Side-chain edits in a minibinder for a clan AA aspartic protease

The site on this clan AA aspartic protease, from a Lentimicrobiaceae bacterium, poses a mixed chemical problem. Acidic side chains and exposed backbone call for polar partners, while a neighbouring helix offers nonpolar surface, and a 77-residue minibinder has to accommodate both. All structures and binding effects described here are computed estimates that await experimental testing.

Target sequence: MHRYIEIPINIISIEGDGFHLIAEGLINGKSARFVVDTGASRTVFDKERILDYIDNPEFSEKDGISAGIGGTDISSFIFKLEELSFGELSIKDYQAVAMDLSNVNNSYAMLNIPPVDGVIGGDLLYKHKAVISYKLKKMRLTPKQ

Starting binder sequence: MRLDMRAFSPRVREYLERHLDRIDEVLDARDDEKIAAQSGFFFSGSLIAAVKFENGNVLVIRIDRRDRLRLRIIERN

Predicted structure:
Amino acid sequence: MHRYIEIPINIISIEGDGFHLIAEGLINGKSARFVVDTGASRTVFDKERILDYIDNPEFSEKDGISAGIGGTDISSFIFKLEELSFGELSIKDYQAVAMDLSNVNNSYAMLNIPPVDGVIGGDLLYKHKAVISYKLKKMRLTPKQ
Amino acid sequence: MRLDMRAFSPRVREYLERHLDRIDEVLDARDDEKIAAQSGFFFSGSLIAAVKFENGNVLVIRIDRRDRLRLRIIERN
């Protein structure tokens, strides 16, 4: 018997070409939007927008920027989240990575797409054995035991 | 008119520069429209850039992993 959770995904077409997958989750219990990017190696959070979820987060600078996001000399920062959850899947005391995602959100704004608070990358997707169904518009995630 | 290449990261700029002849051709055809904003980023290894004109139209520029250019105009007004 497989033990997994399923969350809905919203599939946004950019003029019939390029499909972006939006999932909703909770950052410290508050609603947040994420774009799912199987081409990104790391899950990252927008450095500015995370301030809506955490009072005075302690950022530590980290080298090793994901080349799939941002596209510049954008520094990444490590910080802690008390909880990151998607449906019934909950990850507590999560060590998170922040980056400036303004290029993503500025581009989305020009396309009338609401901003995202983060990018779900391959680290989270692989760890939780993600299965993405375009047909059912759902993403399965398996909790770690 | 021309893209303001300073508005893009070095990596985005590098990819756009390989296709400026075709991008500029589209911009020349819309010479009566002024650029109001530009932004670009990489998603899943592909470049996505948006150029918003003052009249509300948006040029979407995509360059895939094989360096193939796609250009689309979204007419918003």

At the start, the binder's first strand lays Phe41 and Phe43 on either side of target His20, with Ser39 and Ser44 making hydrogen bonds nearby. Its second strand meets target Met110, and arginines on the remaining strands face target Glu15 and Asp17. Each design is compared with the current lead, initially the starting binder. All edits are in the binder.

1. A50V+V58A+R76I is predicted to impair binding severely. In the lead, binder Ala50 on the second strand rests against target Met110, while Val58 on the third strand and Arg76 in the terminal loop only graze the region around target Leu111. The variant has no reliable placement on the target, so its new contacts cannot be read and no single edit can be blamed.

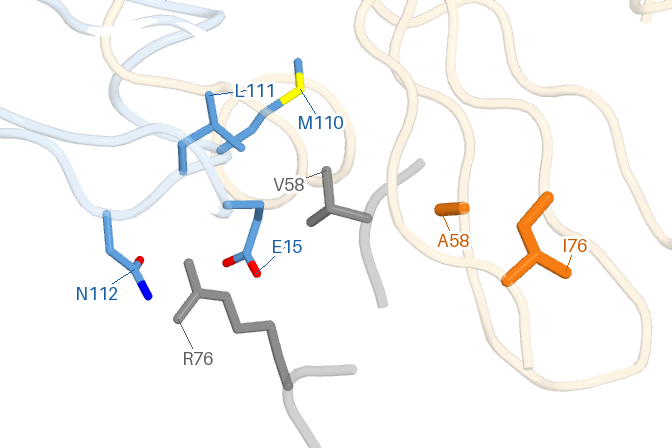
R76I and V58A overlaid on the lead's pose near target Met110, Leu111 and Asn112; in close-ups, old side chains are gray, new ones orange and target residues blue. Here and below, any dashes link polar atoms that lie close in one sampled model; the discussion ignores those that don't recur across predictions.

2. R62S leaves predicted affinity essentially unchanged. Binder Arg62, on the third strand, forms a salt bridge with target Asp17, which the short serine scarcely reaches. This charge pair appears dispensable, perhaps because an exposed salt bridge gains little over contact with water. The starting binder remains the lead.

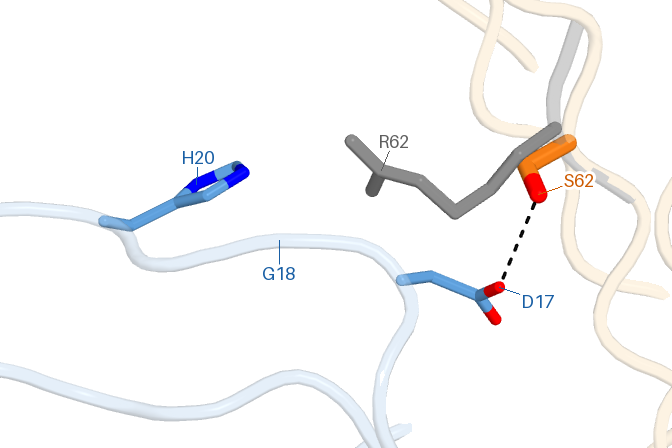
R62S beside target Asp17, Gly18 and His20.

3. R65K is predicted to be tolerated, without an advantage. This binder loop position keeps its positive charge and has no persistent target contact with either side chain. Elsewhere, binder Arg62 gains a hydrogen bond to the backbone of target Ile14, to no evident benefit, and the edit is not kept.

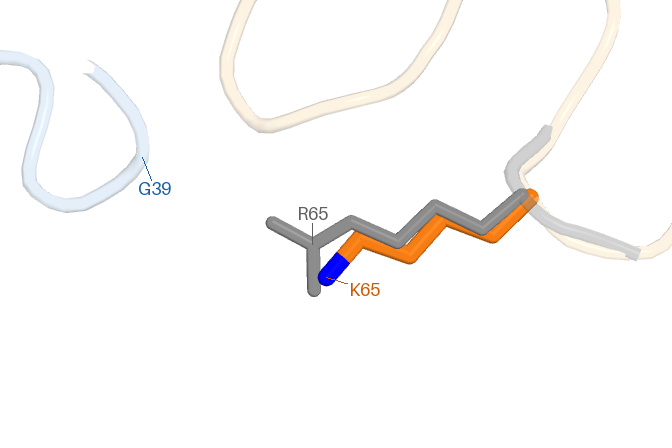
R65K with target Gly39.

4. P10L+F41Y+F43Y is far less likely to bind, by the model. Binder Pro10 lies in the helix, without steady target contact, but Phe41 packs against target His20, Asn103, Val104 and Ser107, and Phe43 against target His20, Val35 and Asp37. No dependable bound arrangement emerges for the variant. Tyrosine adds a hydroxyl that needs room and a polar partner, which these sites may lack, although the edits are not separated.

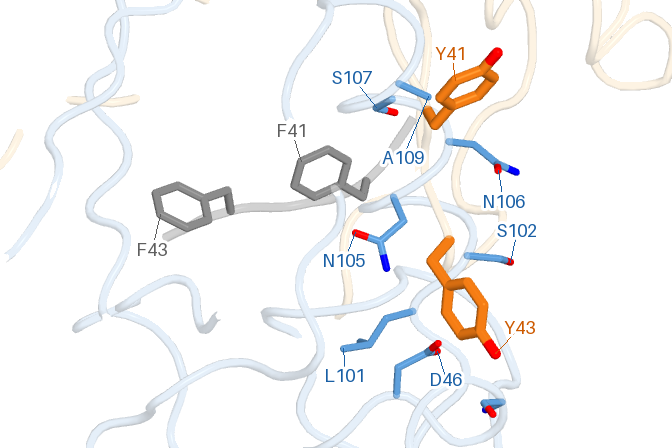
F41Y and F43Y overlaid on the lead's pose, with target residues including Leu101, Ser102, Asn106 and Ser107.

5. With F41M alone, predicted affinity falls sharply. The ring of binder Phe41 spans the space between target His20 and the helix bearing Val104 and Ser107, whereas the methionine variant cannot be positioned with confidence. Methionine is hydrophobic but flexible and narrow, so the loss suggests that this site depends on shape as well as nonpolar character.

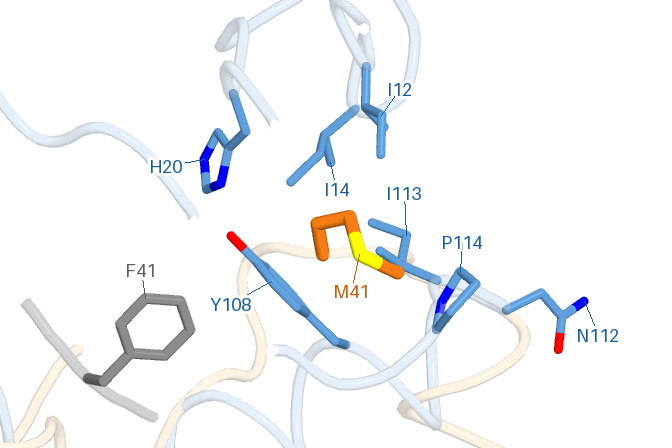
F41M overlaid on the lead's pose, with target residues including Ile14, His20 and Tyr108.

6. F41L gives a much poorer predicted binder. Leucine offers a shorter, branched side chain in place of the ring that lies against target His20 and Val104, and again the model finds no convincing complex. Together with design 5, this implies that aliphatic bulk is a poor substitute for the flat face of phenylalanine.

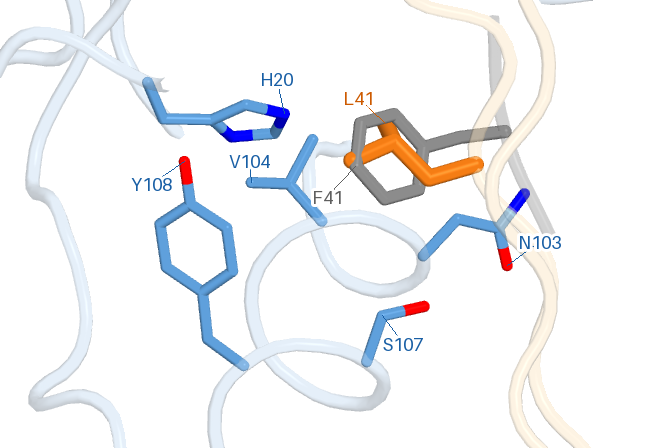
F41L among target His20, Asn103, Val104, Ser107 and Tyr108.

7. A50V is predicted to improve binding. Binder Ala50 reaches only target Met110, whereas valine also packs against Ser107 and Leu111. Its two extra methyl groups probably fill spare room along the target helix, and β-branched residues suit strands. The gain comes despite the loss of a salt bridge between binder Arg70 and target Asp17. It also suggests that the trouble in design 1 involves the accompanying edits. This design becomes the current lead.

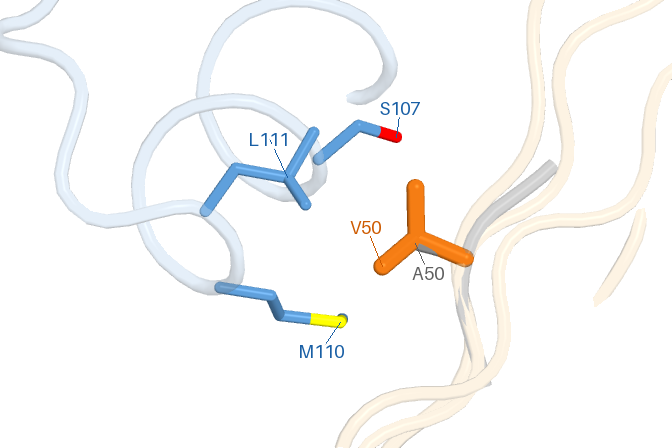
A50V against target Ser107, Met110 and Leu111.

8. A37Q+N55S+R76I is predicted to be highly damaging. In the lead, binder Ala37 on the first strand packs against target Met110, loop residue Asn55 has no lasting contact, and Arg76 brushes target Met110, Leu111 and Asn112. The variant's placement is too uncertain to assign contacts. A longer, polar glutamine may crowd Met110, but R76I, shared with design 1, is also a candidate cause.

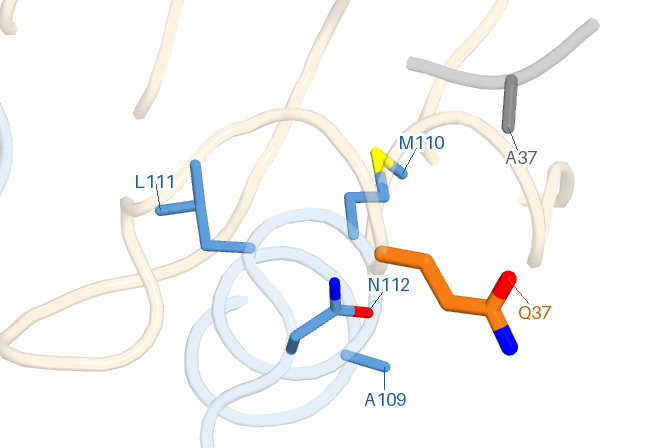
A37Q overlaid on the lead's pose near target Ala109, Met110, Leu111 and Asn112.

9. F43G+V50M+R62Y lowers predicted affinity steeply. The edits remove the binder ring lying on target His20, Val35 and Asp37, lengthen the side chain facing target Met110, and put an aromatic ring where arginine meets target Asp17. No trustworthy complex results. Glycine would plausibly leave a cavity and loosen the first strand, though the other edits may contribute.

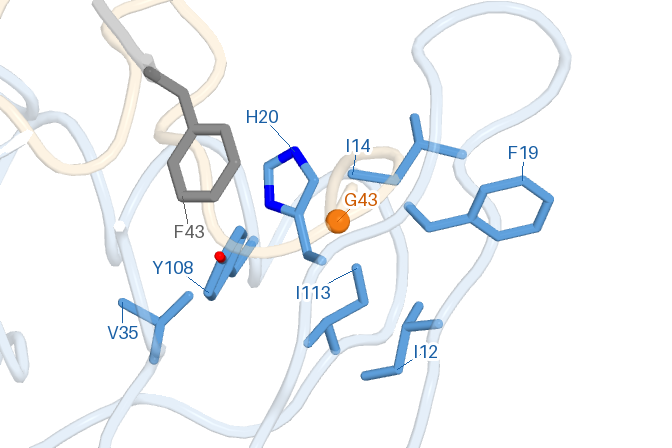
F43G overlaid on the lead's pose, with target residues including Phe19, His20 and Val35.

10. P10E+G40A+R62S is a better predicted binder. Binder Ser62 now hydrogen bonds to target Asp17, where the lead's arginine only packs against it. Position 10 still has no steady contact, and Ala40, like the glycine before it, lightly touches target Asn103 and Ser107. The new bond may help, and alanine may steady the first strand, but R62S alone is neutral in design 2 and the credit cannot be divided. All three edits pass into the current lead.

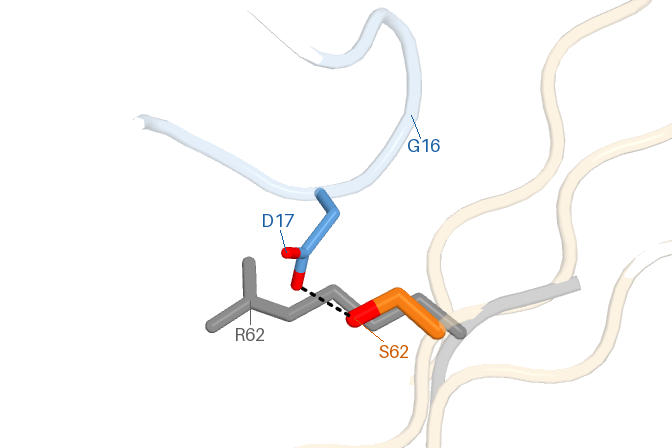
R62S beside target Gly16 and Asp17.

11. V60A is predicted to impair binding greatly. Binder Val60, on the third strand, packs against target Gly16, while alanine makes only marginal contact with Glu15. The hydrogen bond from binder Ser62 to target Asp17 also disappears. Because glycine leaves the target backbone exposed, valine probably supplies a close-fitting surface that holds this loop in place and that a single methyl cannot provide.

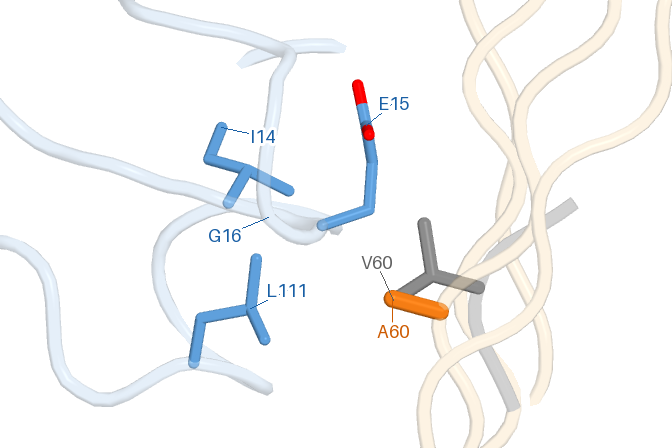
V60A with target Ile14, Glu15, Gly16 and Leu111.

12. V12A+E17R+D31P has no appreciable effect on predicted binding. Binder positions 12 and 17 lie in the helix and position 31 in a loop, and none holds a target contact before or after editing. That is consistent with the tolerance of even a charge reversal. The lead stays as it is.

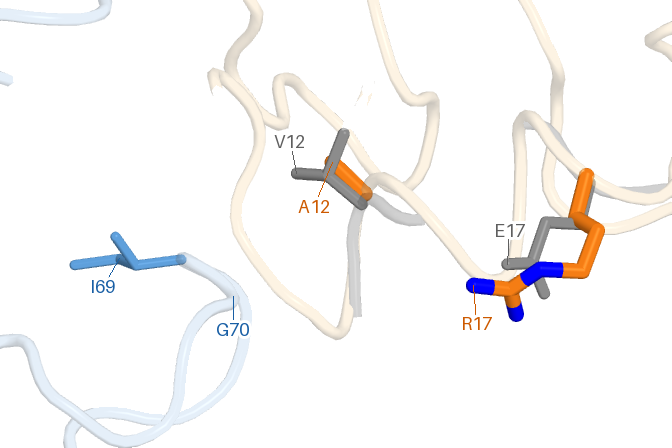
V12A and E17R with target Ile69 and Gly70.

13. F42N+S44N+R70K is about as likely to bind as the lead, by the model. Binder Phe42 packs on target Ile69 and Gly70, whereas asparagine only skims Gly70. Binder Asn44 keeps the backbone hydrogen bond to target Asp37 but trades serine's additional bond to Asp37 for one to the Gly39 backbone. Binder Lys70 reproduces arginine's packing on target Gly16 and Asp17 and its bond to the Asp17 backbone, and binder Arg76 gains a bond to the target Met110 backbone. Gains and losses may cancel, and the edits are not retained.

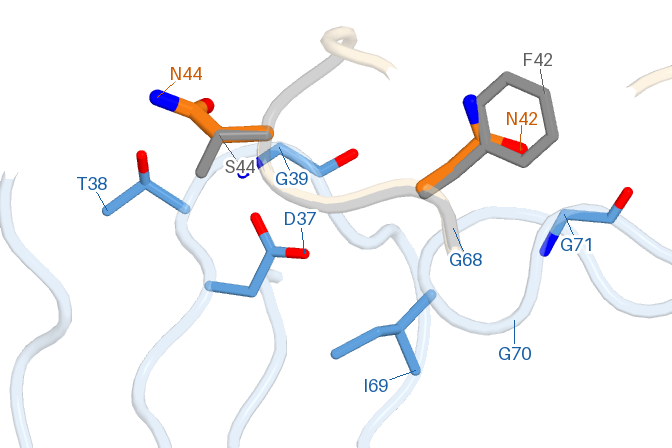
S44N and F42N near target Asp37, Gly39, Ile69 and Gly70.

14. With M1Q+E25A+D31P, predicted affinity rises. Binder positions 1 and 31 are in loops and position 25 is in the helix, and none makes steady target contact in either design, so the contacts do not explain the gain. An effect on the binder's own fold is possible, as alanine favors helices and proline stiffens loops, but D31P also appears in the neutral design 12. The three edits are carried forward in the current lead.

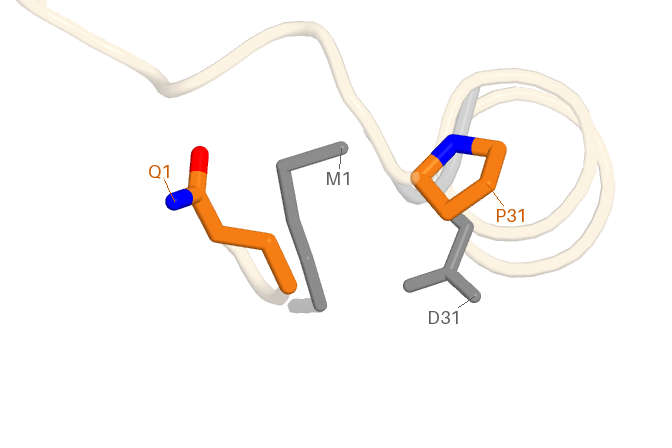
M1Q and D31P, with no target residue close enough to be drawn.

15. F41M+V60R+R76H is predicted to be strongly damaging. Binder Met41 keeps contact with target His20, Val104 and Ser107, exchanging Asn103 for Tyr108. Binder Arg60 gives up valine's packing on target Gly16 but touches Ile14, bonds to the Glu15 backbone and forms a salt bridge with Asp17, while binder His76 only grazes target Asn112. Binder Ser39 gains contact with target Met110, but Ala37 loses it, Ile48 leaves target Asp17, and the Ser44 backbone no longer bonds to target Asp37. The new polar contacts apparently cannot offset the disturbed fit, and the lead is unchanged.

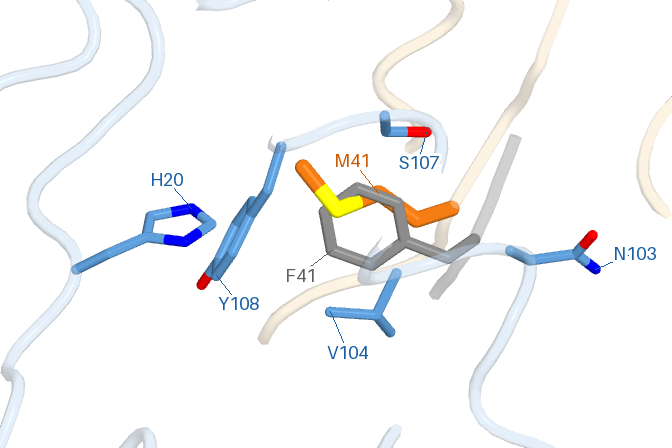
F41M among target His20, Asn103, Val104, Ser107 and Tyr108.

16. F41M+V58L+R76L is a poorer predicted binder than the lead. Binder Met41 reaches target Tyr108 but loses His20. Binder Leu58, like valine, only brushes target Met110 and Leu111, and Leu76 drops arginine's faint contacts. Packing along the target helix thins as binder Ala37 and Lys52 leave Met110 and Val50 leaves Ser107. F41M is a likely contributor, given design 5, though it is not isolated here.

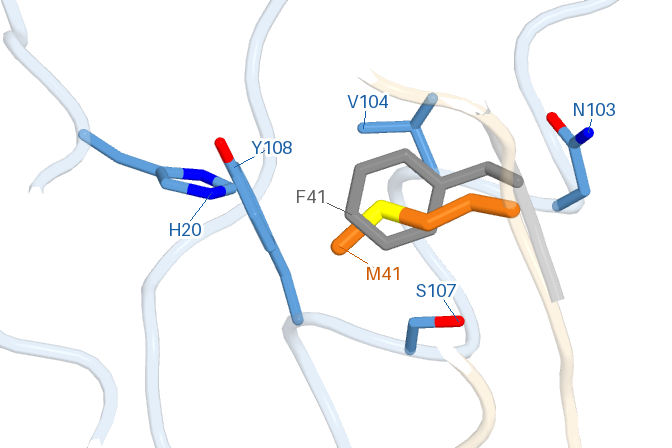
F41M with target His20, Val104, Ser107 and Tyr108.

The best design overall is design 14, carrying M1Q+P10E+E25A+D31P+G40A+A50V+R62S. It is a far better predicted binder than the start, with a confidently modelled interface.

Final binder sequence: QRLDMRAFSERVREYLERHLDRIDAVLDARPDEKIAAQSAFFFSGSLIAVVKFENGNVLVISIDRRDRLRLRIIERN

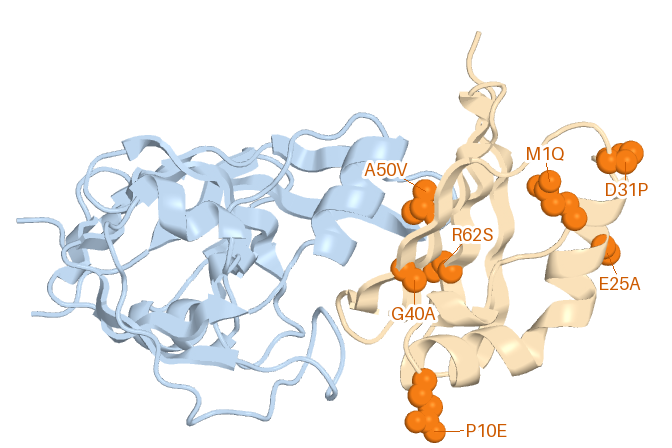
The whole final complex, with the target pale blue, the binder pale orange and side chains that differ from the start as orange spheres.

The predictions favor a binder that presents phenylalanine at position 41, between target His20 and the helix, and retains Phe43 over target Val35 and Asp37, although Phe43 is only tested alongside other edits. They favor compact nonpolar residues at two further sites: Val50 against target Ser107, Met110 and Leu111, and Val60 on target Gly16. Binder Ala37 and Lys52 complete the packing on target Met110.

Around this core, the modelled interface uses small hydrogen-bonding residues, with binder Ser39 meeting target Asn103 and Ser107, Ser44 meeting Asp37, and Ser62 meeting Asp17. Binder Arg70 bonds to the target Asp17 backbone and Arg72 pairs with target Glu15, but a salt bridge to Asp17 appears unnecessary, and binder positions 42, 44 and 70 accept substitution together. The predictions argue against aliphatic replacements for Phe41 and against shrinking Val60. They also suggest caution with Arg76, since every design that replaces it is predicted to bind less well, though always in company with other edits.